Client: The target is demethylmenaquinone methyltransferase from an Acidobacteriota bacterium. What is the site like?

Consultant: It combines largely hydrophobic strands with neighboring helices and loops. Both the structures and the binding outcomes here are computer predictions, with no measurement behind them.

Client: The target sequence is: MSGYSYSTGEKQWADRMRAMFGSIARRYDLLNHLLSLNTDRYWRKVCVREVLRRTADAGPRVLDLGCGTADLSLAFPASSRVFAGDFSLPMLKMAKRKIRGAGIGRCVALLAADALMLPFEDAVFDAVVSAFVVRNLANRAAGVSEMKRVLRPGGLVGILDFGMPAMPLLGGLYRFYFFQVLPRIGRLVSEVSDAYRYLPQSVGEFPGPEALVRELEQAGFLEVQASSLTGGIAVLWTGRVPGGGFPGPAVPACRPRSL

The starting nanobody is: QVQLQESGGGLVQAGGSLRLSCTTSGFTVSDAAGSWFRQAPGEEREFVGRISFWGSRTRYADSVKGRFTISRDNAKNTFYLQMNSLKTEDTAVYYCAALLPPDIDEYWGQGTQVTVSS

Numbering runs sequentially along each chain, not by an antibody scheme. What happens with Ser52→Ala + Arg59→Gln, both in the binder's CDR2?

Consultant: Predicted affinity is higher. The starting nanobody has no reliable placement on the target, whereas this design does. Ala52 rests against target Phe120, while Gln59 touches target Met117 and hydrogen-bonds to the backbone of Leu118. A methyl group and a neutral amide plausibly suit this greasy loop better than a hydroxyl and a charge, though their contributions cannot be separated. This becomes the parent sequence.

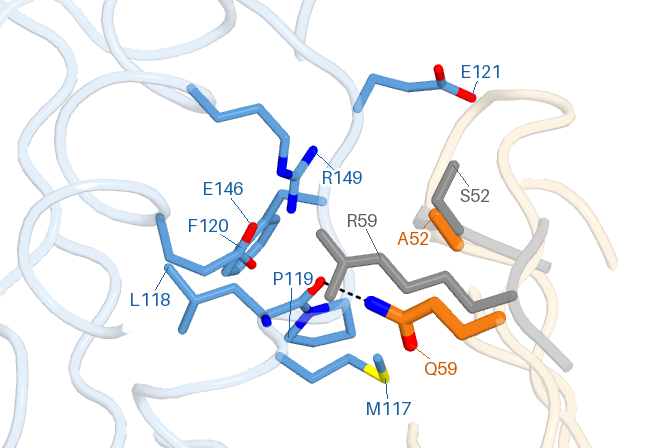
Binder Ser52→Ala + Arg59→Gln is shown near target Met117, Leu118 and Phe120, with old side chains gray, new ones orange and target residues blue. Each close-up shows one of several predicted models, with close polar atoms joined by dashes; the text goes by what most predictions agree on, which may be fewer bonds.

Client: How about Arg57→Tyr + Pro102→Asp, in CDR2 and CDR3 respectively?

Consultant: The pair is computed to be strongly favorable. Binder Arg57 forms a salt bridge with target Asp122 but sits close to the target's positive Arg149. Tyr57 gives up that bridge and keeps the contacts with target Glu121 and Arg149, probably relieving repulsion. Pro102 lies against target Pro256 and Arg257; Asp102 instead meets target Ala109 and hydrogen-bonds to the Leu110 backbone, as does binder Asp103. Either edit could drive the gain, and both join the parent sequence.

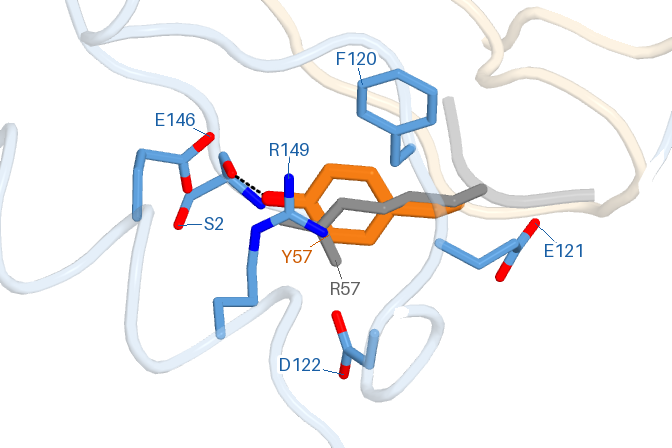
Binder Arg57→Tyr is shown beside target Glu121, Asp122 and Arg149.

Client: What does Ser56→Lys + Leu99→Thr do?

Consultant: Predicted affinity is lower, so the parent sequence stays. In CDR2, residue 56 bonds to target Glu121 through its backbone with either side chain. In CDR3, residue 99 only grazes target Ala112, before and after. These contacts don't explain the decline.

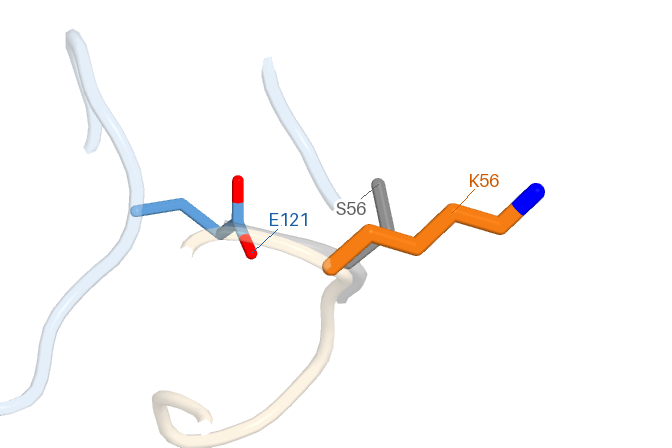
Binder Ser56→Lys is shown next to target Glu121.

Client: And Leu99→Trp + Ile104→Phe, both in CDR3?

Consultant: That design is computed to be highly unfavorable, and no convincing complex emerges. In the parent sequence, Ile104 nestles among target Leu89, Leu92, Lys93 and Leu110, where a helix meets a strand, while Leu99 just brushes target Ala112. The aromatic replacements are hydrophobic too, but one or both may be too bulky.

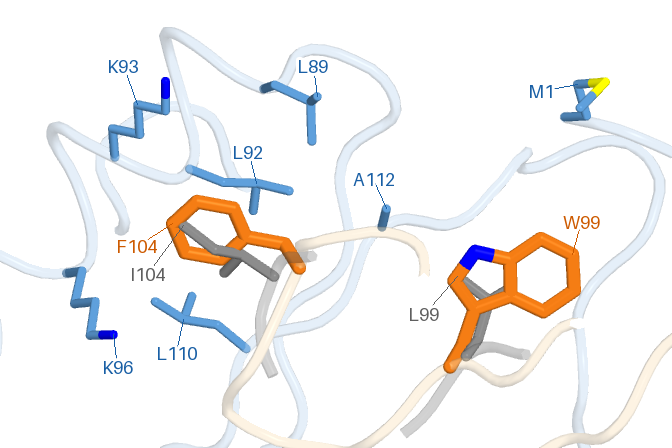
Binder Leu99→Trp + Ile104→Phe is shown with target Leu89, Leu92, Leu110 and Ala112.

Client: Back in CDR2, what about Trp54→Ser + Ser56→Arg?

Consultant: Predicted affinity is much lower, with no dependable binding arrangement to inspect. Trp54 leans on target Phe83 and Phe120, and a small polar serine is unlikely to replace that packing. Arg56 could in principle keep serine's backbone bond to target Glu121. Both designs with a positive charge at 56 fare worse, but each carries a second edit.

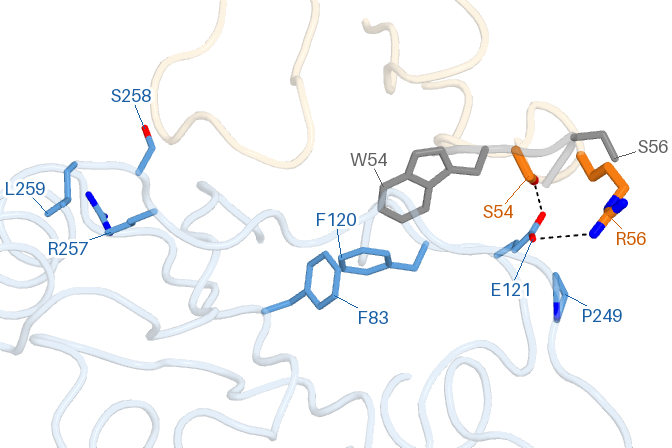
Binder Trp54→Ser + Ser56→Arg is shown near target Phe83, Phe120 and Glu121.

Client: How does Trp54→Met + Ile104→Tyr compare?

Consultant: It is computed to be very unfavorable, and the nanobody's placement becomes uncertain. Methionine removes the ring that meets target Phe83 and Phe120, although it stays nonpolar. Tyrosine brings a large ring and a hydroxyl to the target leucines around binder position 104. This second setback with an aromatic there hints at limited room.

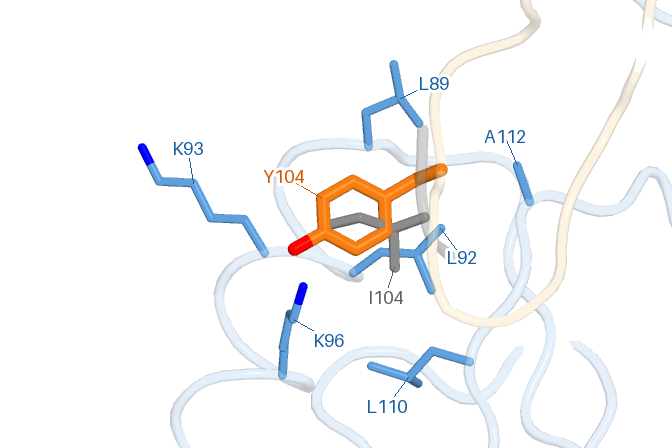
Binder Ile104→Tyr is shown among target Leu89, Leu92, Lys93 and Leu110.

Client: What comes of Tyr57→Ala + Gln59→Asn?

Consultant: A much lower predicted affinity. Ala57 keeps the backbone bond to target Glu121 but loses tyrosine's packing against Glu121 and Arg149, and binder Gly55 loses its own bond to Glu121. Gln59 touches target Gly3 in the parent sequence; Asn59 adds target Met1 and Ser2, including a hydrogen bond. My inference is that extra contacts with the target's probably flexible N-terminus cannot make up for the missing ring.

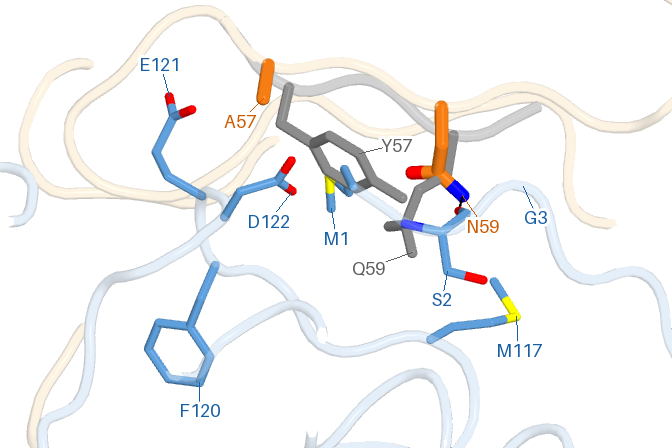
Binder Tyr57→Ala + Gln59→Asn is shown with target Met1, Ser2, Gly3 and Glu121.

Client: Suppose the edits are Gly55→Ala + Ile104→Val.

Consultant: Together they are computed to be strongly unfavorable, leaving no trustworthy model of the complex. Gly55, in CDR2, bonds through its backbone to target Glu121 and may need a conformation that only glycine adopts easily. Valine is one carbon smaller than isoleucine and may underfill the target's leucine patch. Either could be responsible.

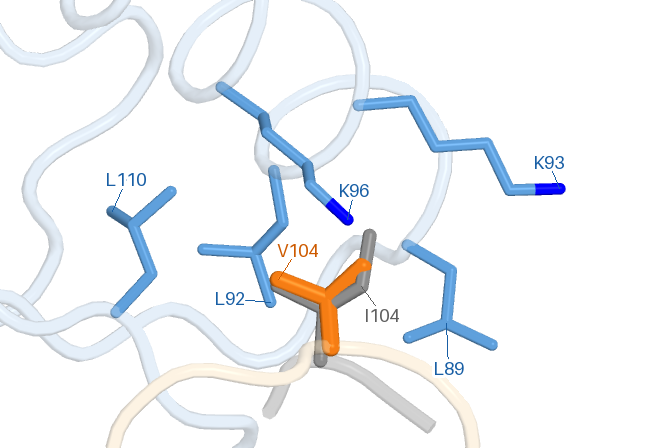
Binder Ile104→Val is shown against target Leu89, Leu92, Lys93 and Leu110.

Client: What about Trp54→Ile + Pro101→Val?

Consultant: Predicted affinity is higher, and both edits enter the parent sequence. Where Trp54 contacts target Phe83 and Phe120, Ile54 lies along target Ala250, Val251 and Pro252. In CDR3, Pro101 hardly reaches target Leu110, but Val101 packs against target Phe83 and Pro252. The two branched side chains seem to share one hydrophobic surface, with valine taking over Phe83, so they may depend on each other. Contacts at the target's N-terminus also shift: binder Phe37, Phe47 and Arg50 gain them, while Gln59, Asp62 and Lys65 lose them.

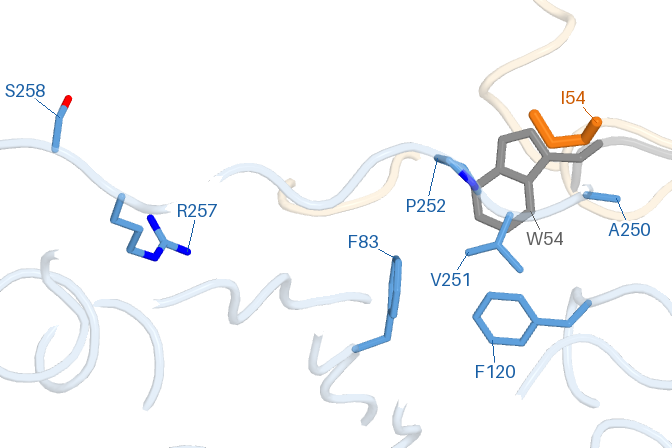
Binder Trp54→Ile is shown with target Phe83, Phe120, Ala250, Val251 and Pro252.

Client: From there, what does Ile54→Met + Gln59→Val give?

Consultant: Predicted affinity is essentially unchanged, and the parent sequence is kept. Met54 covers the same three target residues as isoleucine. Val59 trades target Met117 for Gly3 and Tyr4, and the new N-terminal contacts of binder Phe37, Phe47 and Arg50 disappear, suggesting they are replaceable. Tolerance of Met54 also points toward Tyr104 as the trouble in their earlier pairing, though the surrounding sequence differs.

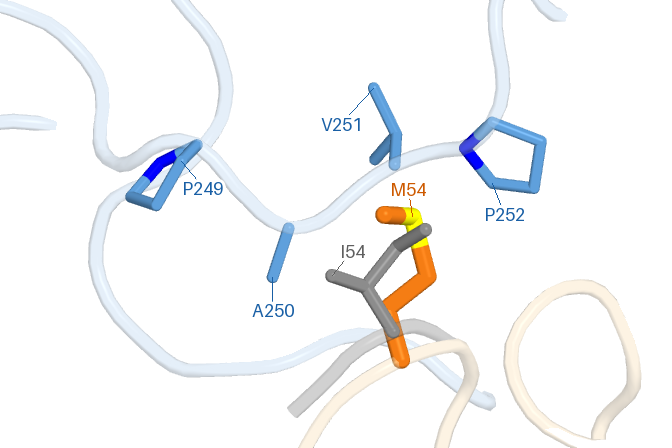
Binder Ile54→Met is shown alongside target Ala250, Val251 and Pro252.

Client: And Tyr57→Arg + Ile104→Val?

Consultant: This design has far lower predicted affinity. Arg57 regains the salt bridge to target Asp122, along with the like charge next to Arg149. Val104 still reaches target Leu92 and Leu110 but no longer Leu89 or Lys93. Repulsion and thinner packing may both contribute, and the salt bridge does not rescue the pair.

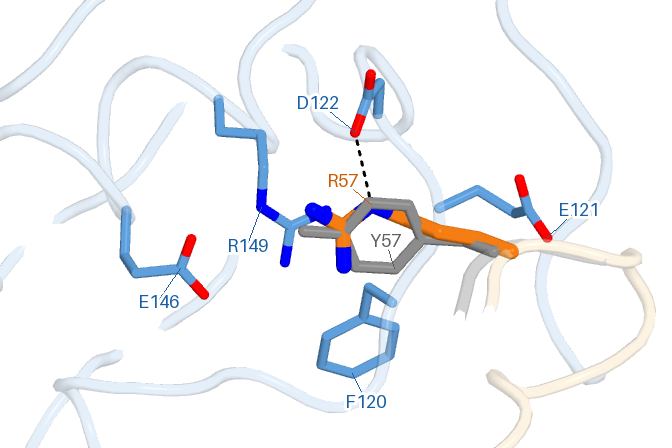
Binder Tyr57→Arg is shown near target Glu121, Asp122 and Arg149.

Client: How does Gly55→Ile + Val101→Asp fare?

Consultant: It is computed to be highly unfavorable, and the nanobody has no clear position on the target. Isoleucine may distort the backbone that bonds to target Glu121. Aspartate would put a charge where valine meets target Phe83 and Pro252, and burying a charge without a partner is usually costly.

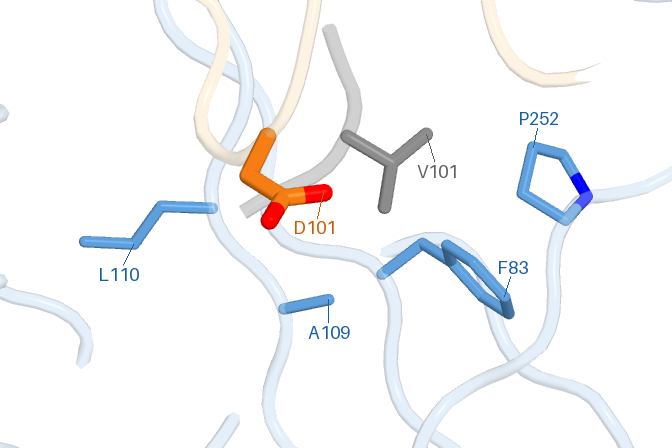
Binder Val101→Asp, laid onto the parent sequence's pose, is shown near target Phe83 and Pro252.

Client: What is the effect of Arg50→Lys + Phe53→Thr, both in CDR2?

Consultant: Predicted affinity is much lower, and no reliable complex is modelled. Phe53 sits among target Leu111, Pro119, Phe120 and Pro252, and its backbone pairs with that of Pro119. Threonine probably cannot fill that space. Arg50 lies against target Pro119 and bonds to the Met1 backbone; lysine keeps the charge but has less reach and fewer hydrogen-bonding options.

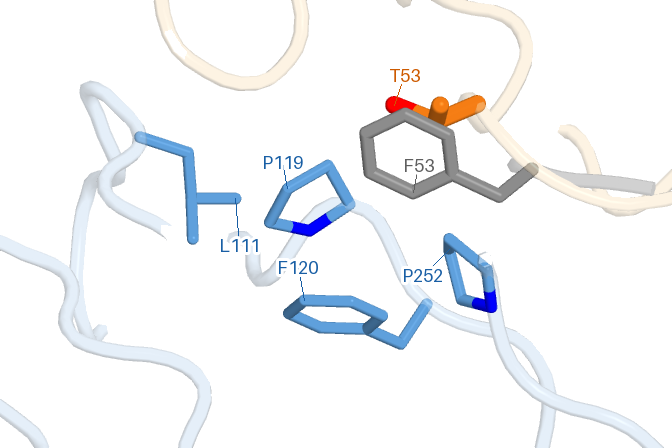
Binder Phe53→Thr is shown among target Leu111, Pro119, Phe120 and Pro252.

Client: What about Phe53→Tyr + Tyr57→Arg?

Consultant: These edits are computed to be very unfavorable, again without a credible placement. Tyr53 keeps the ring but would push a hydroxyl into the nonpolar surroundings of target Leu111 and Phe120. Arg57 would return a positive charge beside target Arg149. Since it appears in other designs with lower predicted affinity, the hydroxyl cannot take sole blame.

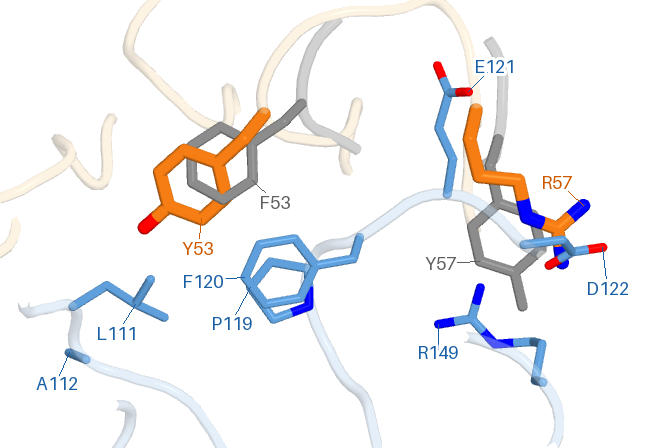
Binder Phe53→Tyr + Tyr57→Arg is shown with target Leu111, Phe120, Asp122 and Arg149.

Client: And if the design carries Arg50→Tyr + Tyr57→Ser?

Consultant: Its predicted affinity is far lower, and the binding geometry is unresolved. Serine, like alanine, lacks the ring that covers target Glu121 and Arg149. A rigid tyrosine at 50 may also fail to reproduce arginine's contacts with target Met1 and Pro119.

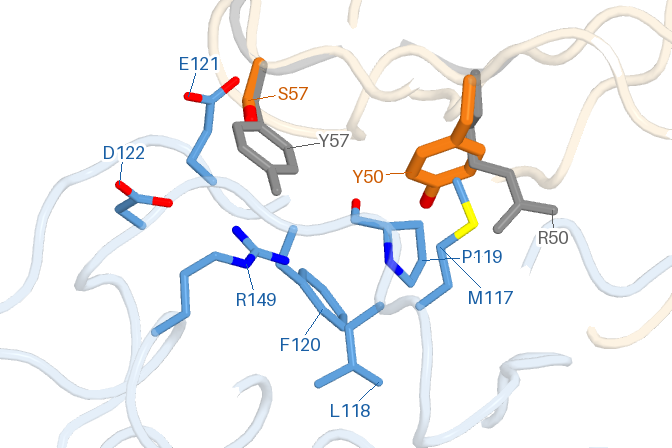
Binder Arg50→Tyr + Tyr57→Ser, laid onto the parent sequence's pose, is shown near target Pro119, Glu121 and Arg149.

Client: How does Leu99→Gln + Ile104→Val turn out?

Consultant: The combination is computed to be strongly unfavorable. In the current parent sequence, Leu99 packs against target Ala112 and Pro119; glutamine exchanges that for a hydrogen bond to the Ala112 backbone. Val104 retains only target Leu92, and binder Arg50 loses its bond to target Met1. Lost hydrophobic packing is the likely cause. Every design with Val104 does much worse, although that edit never appears alone.

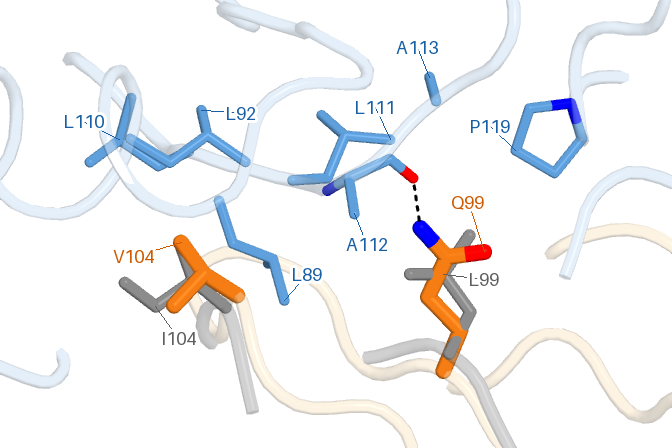
Binder Leu99→Gln + Ile104→Val is shown with target Leu89, Leu92, Leu110, Ala112 and Pro119.

Client: Which design ranks highest overall?

Consultant: The one carrying Ser52→Ala + Trp54→Ile + Arg57→Tyr + Arg59→Gln + Pro101→Val + Pro102→Asp, with its Met54 and Val59 variant about level. Its predicted affinity is far higher than the starting nanobody's, and its interface is modelled with confidence.

Its sequence is: QVQLQESGGGLVQAGGSLRLSCTTSGFTVSDAAGSWFRQAPGEEREFVGRIAFIGSYTQYADSVKGRFTISRDNAKNTFYLQMNSLKTEDTAVYYCAALLVDDIDEYWGQGTQVTVSS

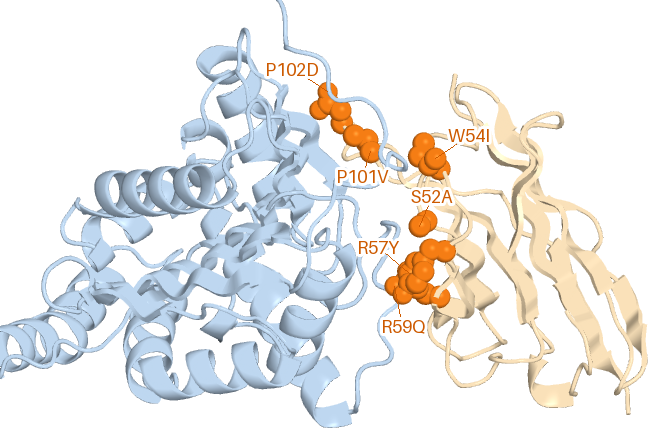
The whole final complex is shown with the target pale blue, the binder pale orange and side chains that differ from the start as orange spheres.

Client: So what does this target want from a binder?

Consultant: The predictions favor closely fitted hydrophobic side chains supported by backbone hydrogen bonds, though paired edits make each preference an inference. In CDR2, they favor Ala52 and Phe53 against target Phe120, and Gly55, Ser56 and Tyr57 presenting their backbones to target Glu121, with the neutral ring at 57 beside target Arg149. There is some freedom at binder position 54, isoleucine or methionine, and at 59, glutamine or valine.

In CDR3, they favor Leu99 on target Ala112 and Pro119, Val101 on target Phe83 and Pro252, and Ile104 in the target's leucine patch. Asp102 supplies a polar anchor, bonding to the backbone of target Leu110 and forming a salt bridge with Arg257.

On the binder, the predictions argue against replacing Arg50 or Gly55, adding polarity at 53, 54, 99 or 101, placing positive charge at 56 or 57, shrinking Tyr57, and swapping Ile104 for valine or an aromatic.